The target is a glycosyltransferase from the Parcubacteria group.

Target sequence: MENKYSLSLVIPAFNEEELLAGIIRESAVELSKVSDDFEIILVNDGSTDRTGQIAQKLAEEFKFLKIVNLEKNRGVGEATIAGLLAAQKEIIFNNTVDAFFNIKELPRFLPYFASYDIVSGYRTNLKSNSIYGKILTIGNFRLIKFLFPRPKLRAYQTVQFIKNEVIKKIKIEAETTFIAPEILIKADHFGYKIKELGTEYQKRKAGEGKCGKPKFVIRSFYDILRCWFKWKILDKWE

Starting minibinder sequence: SDIKILIVKLIDENGNISYAKIPVRKGVKAVDIFRYKEKDGTKYGVSILDKDDKVFVYSYRKKDGKLVLLSKEVN

Structure prediction before any mutation:
Amino acid sequence: MENKYSLSLVIPAFNEEELLAGIIRESAVELSKVSDDFEIILVNDGSTDRTGQIAQKLAEEFKFLKIVNLEKNRGVGEATIAGLLAAQKEIIFNNTVDAFFNIKELPRFLPYFASYDIVSGYRTNLKSNSIYGKILTIGNFRLIKFLFPRPKLRAYQTVQFIKNEVIKKIKIEAETTFIAPEILIKADHFGYKIKELGTEYQKRKAGEGKCGKPKFVIRSFYDILRCWFKWKILDKWE
Amino acid sequence: SDIKILIVKLIDENGNISYAKIPVRKGVKAVDIFRYKEKDGTKYGVSILDKDDKVFVYSYRKKDGKLVLLSKEVN
Repeated sequence: MENKYSLSLVIPAFNEEELLAGIIRESAVELSKVSDDFEIILVNDGSTDRTGQIAQKLAEEFKFLKIVNLEKNRGVGEATIAGLLAAQKEIIFNNTVDAFFNIKELPRFLPYFASYDIVSGYRTNLKSNSIYGKILTIGNFRLIKFLFPRPKLRAYQTVQFIKNEVIKKIKIEAETTFIAPEILIKADHFGYKIKELGTEYQKRKAGEGKCGKPKFVIRSFYDILRCWFKWKILDKWE
Repeated sequence: SDIKILIVKLIDENGNISYAKIPVRKGVKAVDIFRYKEKDGTKYGVSILDKDDKVFVYSYRKKDGKLVLLSKEVN
């Protein structure tokens, strides 16, 4: 029996000249173990270092690698959306250049697509010692649950494996970190099935705290309320 | 509880067939089979989704015409 699913891996990158080649090669090795048909979509988010040059050379070397260049840095959320929209394979997922998702776990996730349309990987090993970061995380989670009682999920800010048909069905409207919750909320609204699965996220290179800068927090809050009003109050679901 | 044996047909690059026999307590909703070649030979991954929505991942290598179980993981 051949491998069942074609896969798109989206990797947003901003100024990652040192790590880019490694993550592309390592990801390709692991993808080749579970899929006969895969692509990696590298979204160059307006890098100012040699990231773009390295990406171009890698794309000349590897047919599975596709490059999306953004004219300026738009942030990881918008870069990820650009990659999701460019994805052409049956199941789409994303990772970072420092590989917060352990791609060796793919065999744990893929069988669920026999019964589900999204597999949402919530983090089981998150420890935040910052009181500010804990308050923001809890507050954001509770706000989303209050505004969107369905779906009832353990987490909304997750690593998501998504059937391409779901991405083509919905119109991503959030501009901040609310994009990941938006996908889950809209998928549930349109009748798609979501499986939650616990996974350990790998350590980020920087190891910085999870506190959002006040400007981003305010923008995210506005983004959540704007989407909530349009979808729930005006009943305009796209 | 009833235990059933799932028999999985694994084919190497030369067309030779090996059978993995995997006990499954809760029935099977899906089976994914992954085959890939490494420097030390052909390896297989078998992912089984049972009716309780649990996934079991079995890894094998073929050595001297016989399957060798490398690992078993459970969600």

All structures and binding effects described here are predicted by computer, not measured in a laboratory.

Could changing the binder's Ser47 to Val and Val68 to Glu give it a tighter hold on the target?

Prediction: No, a far looser hold. In the starting design, our first parent sequence, Ser47 hydrogen-bonds to the backbone of target Pro107 and rests against target Pro111, while Val68 has no steady contact. The mutant cannot be placed reliably on the target. Valine lacks serine's hydroxyl, so losing that bond is a plausible cause, though the two changes are not tested apart.

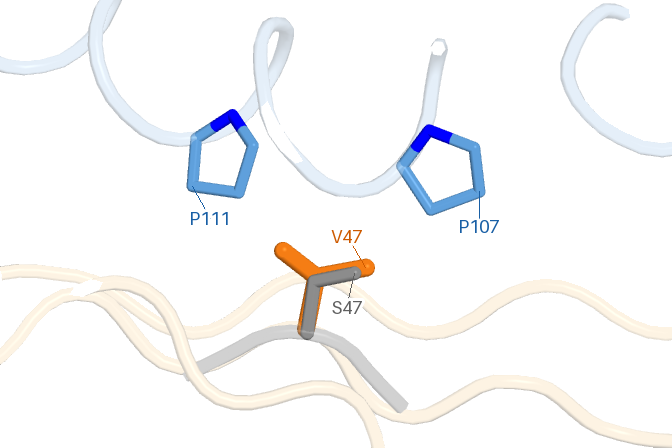
Ser47 to Val, overlaid on the parent's pose near target Pro107 and Pro111, with the old side chain gray, the new one orange and target residues blue. Here and below, any dashes link polar atoms that lie close in one sampled model; the description keeps to bonds found in a majority of the models.

Is binding better after changing Leu49 to Thr and Asn75 to Asp in the binder, or not?

Prediction: Not. It is much worse. Leu49 sits against target Pro111 and Tyr112, while Asn75 hydrogen-bonds to target Arg108 and Tyr112 and touches Leu197. No dependable binding mode emerges for the mutant. Threonine offers less nonpolar surface, and aspartate lacks the amide that lets asparagine donate a hydrogen bond. Either could be responsible.

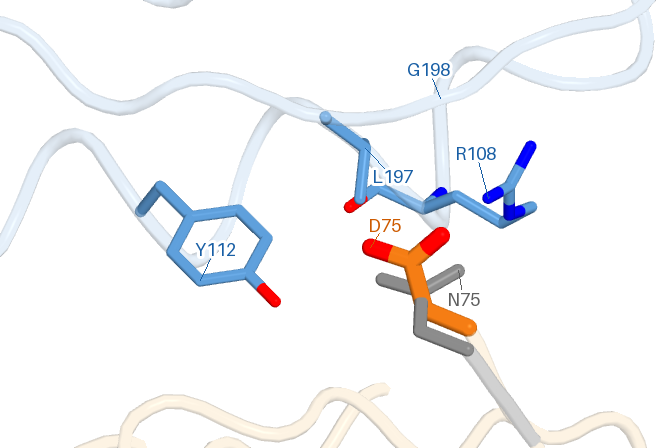
Asn75 to Asp, overlaid on the parent's pose near target Arg108, Tyr112 and Leu197.

Binder Leu49 to Tyr with Val57 to Leu: good idea or bad idea for binding?

Prediction: Bad idea; binding drops. In the parent, these residues cover a helical stretch of the target, Leu49 at Pro111 and Tyr112, and Val57 at Pro107 and Arg108. Both replacements are bigger and may crowd that surface, but the mutant's placement is too uncertain to show this.

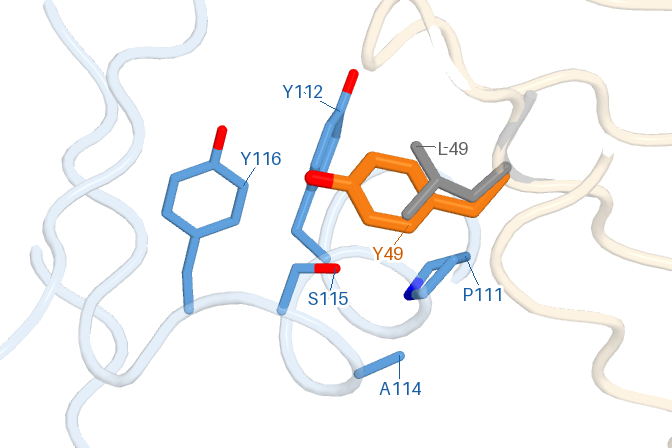
Leu49 to Tyr, overlaid on the parent's pose near target Pro111, Tyr112 and Ser115.

True or false: with Asp32 to Gln and Val57 to Ile, the binder no longer binds as well as the parent sequence.

Prediction: False; it binds about as well. Asp32 forms a salt bridge with target Lys4 and touches Pro111. Gln32 instead hydrogen-bonds to the backbone of target Asn3 and lies against Asn3, Tyr5 and Leu110. Ile57 keeps valine's partners. Elsewhere, binder Ile33 gains contact with target Glu2, while binder Phe34 and Ser47 lose some packing. Gains and losses may cancel, and the parent is retained.

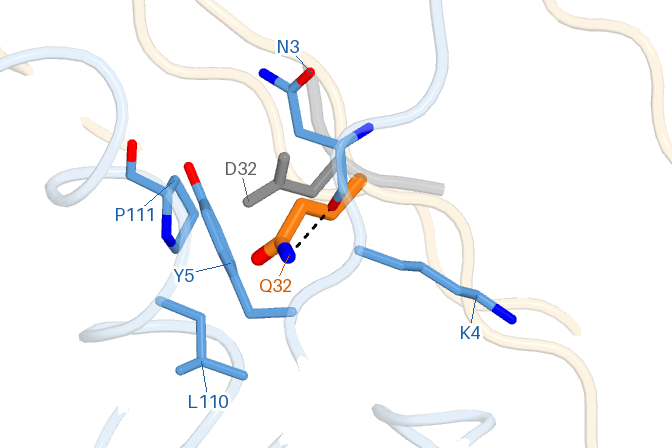
Asp32 to Gln, with target Asn3, Lys4, Tyr5, Leu110 and Pro111.

Is binding diminished in the binder mutant with Asp2 to Lys, Asp32 to Leu and Ser47 to Ala?

Prediction: Yes, greatly diminished. Binder Asp2 has no steady partner, but the other changes remove the charge that pairs with target Lys4 and the hydroxyl available to the backbone of target Pro107. With three changes at once and no trustworthy model of the complex, the loss cannot be assigned to any one.

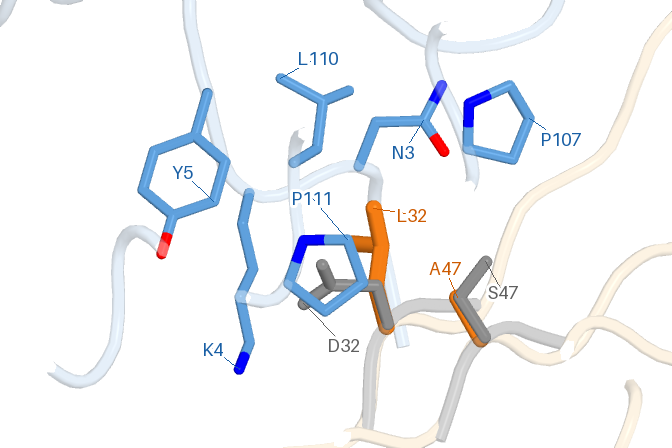
Asp32 to Leu and Ser47 to Ala, overlaid on the parent's pose near target Lys4, Pro107 and Pro111.

Does changing Asp32 to Val and Ser47 to Phe render the binder less effective at binding the target?

Prediction: Yes, far less effective. Valine cannot keep the salt bridge to target Lys4, and phenylalanine puts a large ring where a small serine fits against target Pro107 and Pro111. The mutant finds no clear seat on the target. Every Ser47 replacement so far accompanies a large drop, which suggests that the serine matters, although it never changes alone.

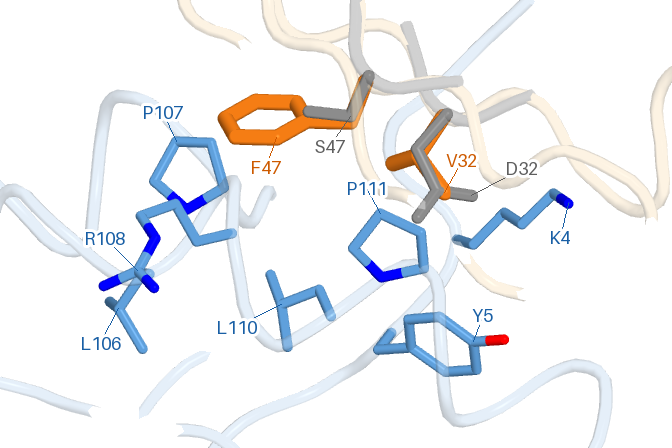
Ser47 to Phe and Asp32 to Val, overlaid on the parent's pose near target Lys4, Pro107 and Pro111.

Could Phe34 to Tyr give the binder a tighter hold on the target?

Prediction: Yes, a tighter hold. The phenylalanine lies on a nonpolar patch formed by target Val34, Pro107 and Leu110. Tyrosine keeps an aromatic ring against the first two but loses Leu110, and its hydroxyl makes no new hydrogen bond with the target. The contacts do not explain the gain. This mutant becomes the parent sequence.

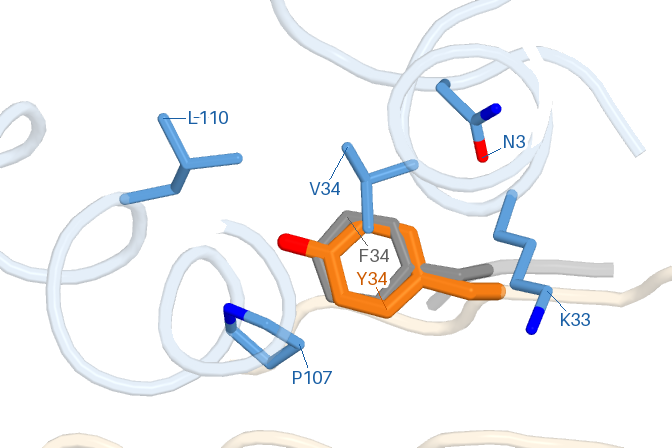
Phe34 to Tyr, with target Val34, Pro107 and Leu110.

Is binding better after changing the binder's Tyr36 to Glu, or not?

Prediction: Not. It is far worse. Tyr36 lies against target Lys33. Glutamate might seem a natural partner for lysine, yet this change alone leaves the complex without a reliable arrangement. The ring's broad surface against the lysine probably provides something that an opposite charge cannot replace.

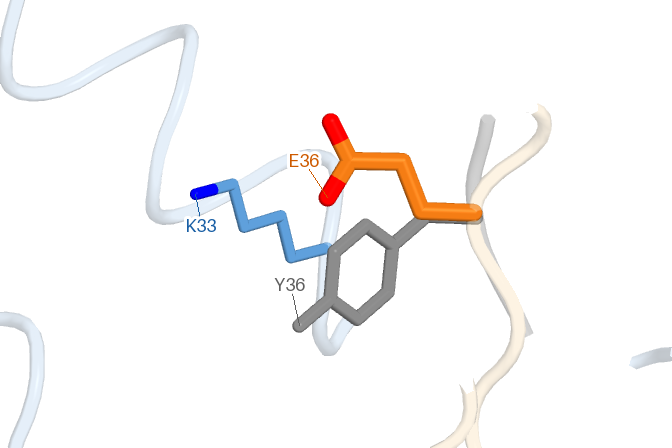
Tyr36 to Glu, overlaid on the parent's pose beside target Lys33.

Binder Tyr34 to Phe with Asp53 to Glu: good idea or bad idea for binding?

Prediction: Bad idea; affinity falls. Glu53 keeps aspartate's hydrogen bonds with target Tyr112 and Tyr116 and its salt bridge with Lys195. Phe34 adds contact with target Asn3 and Leu110. However, binder Asn75 loses its bond to the backbone of target Arg108 and its packing against Arg108 and Leu197. The drop could reflect that loosening, the reversal of the earlier tyrosine gain, or both.

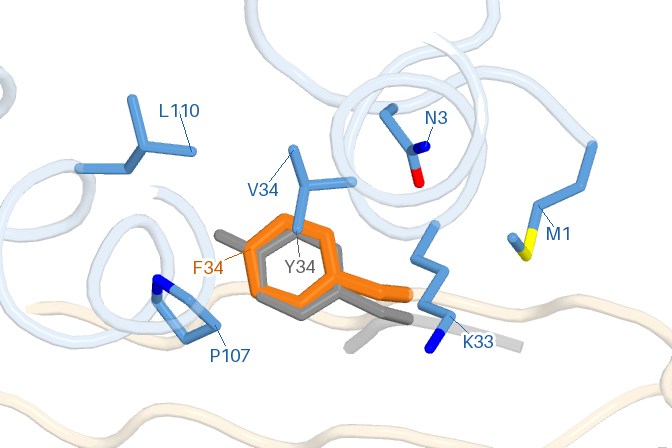
Tyr34 to Phe, with target Asn3, Val34, Pro107 and Leu110.

True or false: with Tyr34 to Arg, Leu49 to Glu and Glu73 to Lys, the binder no longer binds as well as the parent sequence.

Prediction: True, it binds much less well. Tyr34 covers target Val34 and Pro107, Leu49 covers target Pro111 and Tyr112, and Glu73 has no lasting contact. The mutant's position on the target is unresolved. Burying charges against these largely nonpolar patches would strip them of water, a likely reason for the loss.

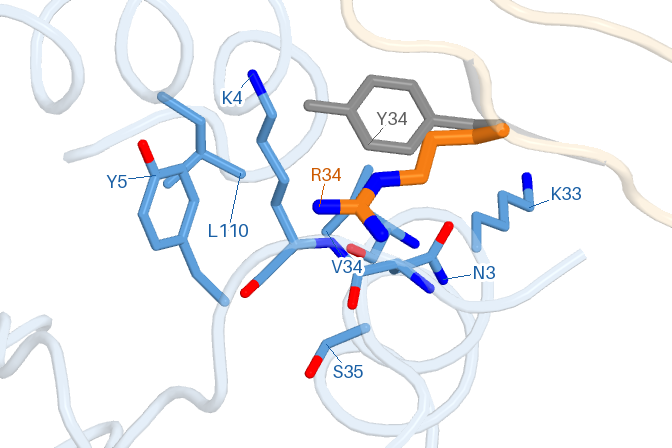
Tyr34 to Arg, overlaid on the parent's pose near target Tyr5, Val34 and Leu110.

Is binding diminished in the binder mutant with Lys29 to Glu and Glu73 to Ser?

Prediction: Yes, sharply diminished. Lys29 only grazes target Ser115, and Glu73 has no steady partner on the target, yet the mutant yields no convincing complex. These sparse contacts do not account for so large an effect.

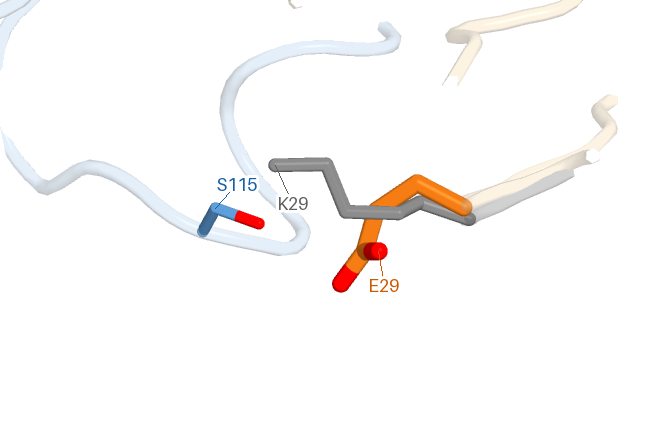
Lys29 to Glu, overlaid on the parent's pose beside target Ser115.

Does Ala30 to Arg render the binder less effective at binding the target?

Prediction: Yes, much less effective. Ala30 sits just within reach of target Lys4, Pro111 and Ala114. A long, positive arginine may not fit that space and could be repelled by the lysine. This remains an inference, since the mutant cannot be positioned with confidence.

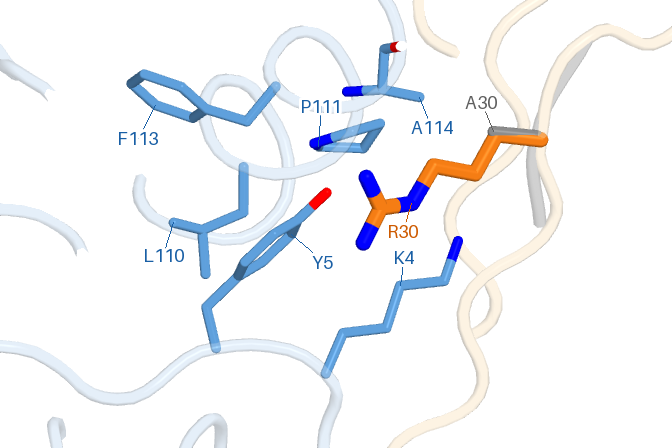
Ala30 to Arg, overlaid on the parent's pose near target Lys4, Pro111 and Ala114.

Could Asp2 to Ser and Asp32 to Leu give the binder a tighter hold on the target?

Prediction: Yes, the hold tightens. Leu32 gives up the salt bridge to target Lys4 but keeps Pro111 and adds Asn3, Tyr5 and Leu110. Binder Ile33 also gains contact with target Glu2. Binder position 2 has no steady contact before or after, so broader packing by leucine is the likelier explanation, though it is not isolated. Leu32 also appears in the earlier weak mutant with Lys2 and Ala47, which now casts suspicion on those companions. Ser2 and Leu32 join Tyr34 in the parent sequence.

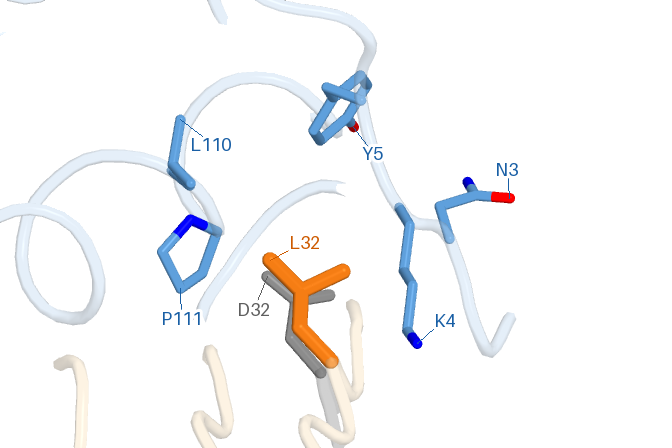
Asp32 to Leu, with target Asn3, Lys4, Tyr5, Leu110 and Pro111.

Is binding better after changing the binder's Val57 to Thr, or not?

Prediction: Not. It is worse. Val57 rests against target Pro107 and Arg108, whereas threonine only brushes Pro107. Binder Ser47 also loses its packing against target Pro111. Threonine is close to valine in shape but swaps a methyl for a hydroxyl, so this site appears to prefer a nonpolar side chain.

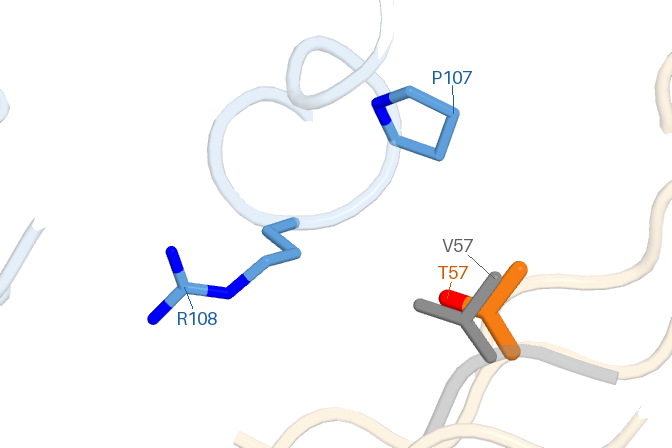
Val57 to Thr, with target Pro107 and Arg108.

Binder Tyr34 to Phe, this time alone: good idea or bad idea for binding?

Prediction: Neither, really. Binding holds about steady. Both rings contact target Val34 and Pro107, although binder Ile33 loses its packing against target Glu2. Tyrosine's earlier advantage is not evident with Ser2 and Leu32 present, suggesting that it depends on the surrounding sequence. The parent keeps Tyr34.

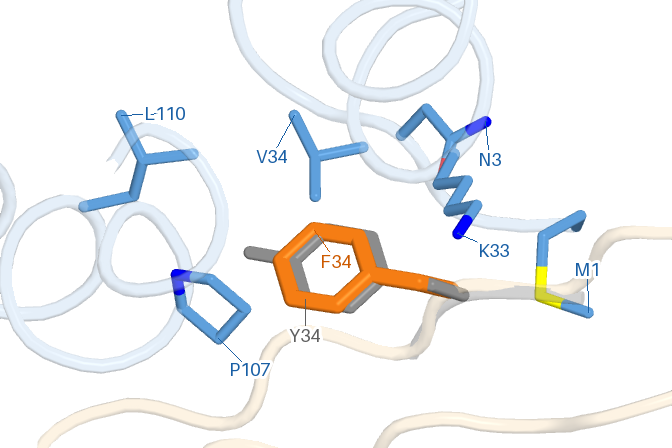
Tyr34 to Phe, with target Val34, Pro107 and Leu110.

True or false: with Tyr34 to Glu and Tyr36 to Trp, the binder no longer binds as well as the parent sequence.

Prediction: True, it binds far less well. Glutamate replaces the ring over target Val34 and Pro107 with a charge, while tryptophan enlarges the ring beside target Lys33. No well-defined complex results. As with arginine earlier, a charge at binder position 34 is suspect, but the tryptophan may contribute too.

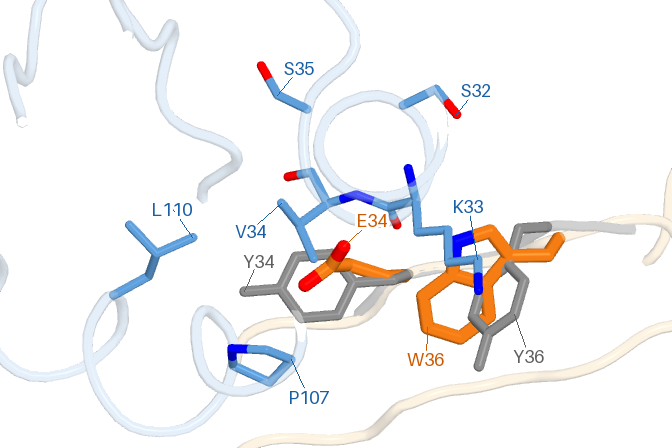
Tyr34 to Glu and Tyr36 to Trp, overlaid on the parent's pose near target Lys33, Val34 and Pro107.

Is binding diminished in the binder mutant with Ile11 to Thr, Tyr34 to Phe and Lys43 to Tyr?

Prediction: No; it is enhanced. Phe34 keeps target Val34 and Pro107 and adds Leu110. Thr11 comes lightly against target Glu2, where isoleucine has no steady contact, and binder position 43 has none in either form. Binder Glu38 loses its salt bridge to target Lys33, and Asn75 its bond to the backbone of target Arg108. Since Phe34 alone is about neutral, the gain seems to need at least one of the other changes, though the contacts do not show why. All three enter the parent sequence.

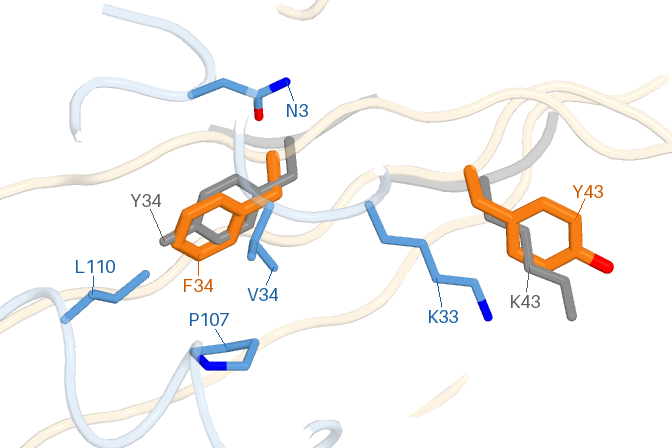
Tyr34 to Phe and Lys43 to Tyr, with target Val34, Pro107 and Leu110.

Does changing Ile33 to Asn, Arg35 to Tyr and Val55 to Leu render the binder less effective at binding the target?

Prediction: Yes, far less effective. Ile33 and Arg35 both lie against target Glu2, with Arg35 forming a salt bridge to it, and Ile33 shares a backbone hydrogen bond with target Asn3. Their replacements make only glancing contacts. Leu55 adds target Arg108 to valine's partners, Pro111 and Tyr112. Binder Lys29 and Ala30 gain contacts, but Leu32 loses target Pro111, and Phe34 loses target Val34 and Leu110. The weakened grip on the target's N-terminus and nonpolar patch probably outweighs the additions, and the parent stays.

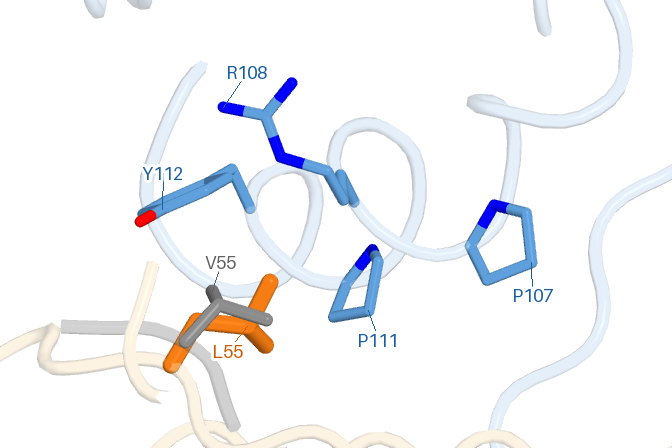
Val55 to Leu, with target Pro107, Arg108, Pro111 and Tyr112.

The best design overall carries Asp2 to Ser, Ile11 to Thr, Asp32 to Leu and Lys43 to Tyr, with position 34 back at its original Phe. It is predicted to bind far better than the starting design, and its interface is modelled with confidence.

Final minibinder sequence: SSIKILIVKLTDENGNISYAKIPVRKGVKAVLIFRYKEKDGTYYGVSILDKDDKVFVYSYRKKDGKLVLLSKEVN

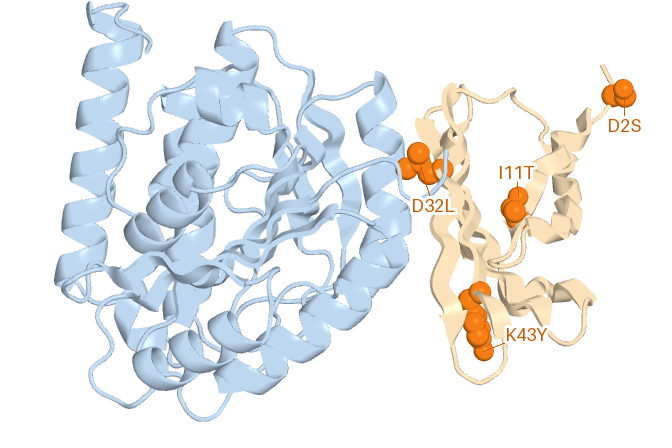
The whole final complex, with the target pale blue, the binder pale orange and side chains that differ from the start as orange spheres.

For this target, the predictions favor binder strands that lay nonpolar side chains over the helical surface around target Pro107, Leu110, Pro111 and Tyr112. On the binder, that means leucine at 32 and 49, Phe or Tyr at 34, and valine at 55 and 57, with isoleucine apparently tolerated at 57. Binder Tyr36 is best kept against target Lys33.

The favored design also keeps several polar links. Binder Ser47 bonds to the backbone of target Pro107, Asp53 engages target Tyr112, Tyr116 and Lys195, and Asn75 bonds to target Arg108 and Tyr112. Binder Ile33 and Arg35 hold target Glu2 and Asn3.

The clearest things to avoid in the binder, each tested alone, are arginine at 30, glutamate at 36 and threonine at 57. With less certainty, because the changes come in combination, the predictions also disfavor charges at 34 or 49 and replacing Ser47, Ile33, Arg35 or Asn75.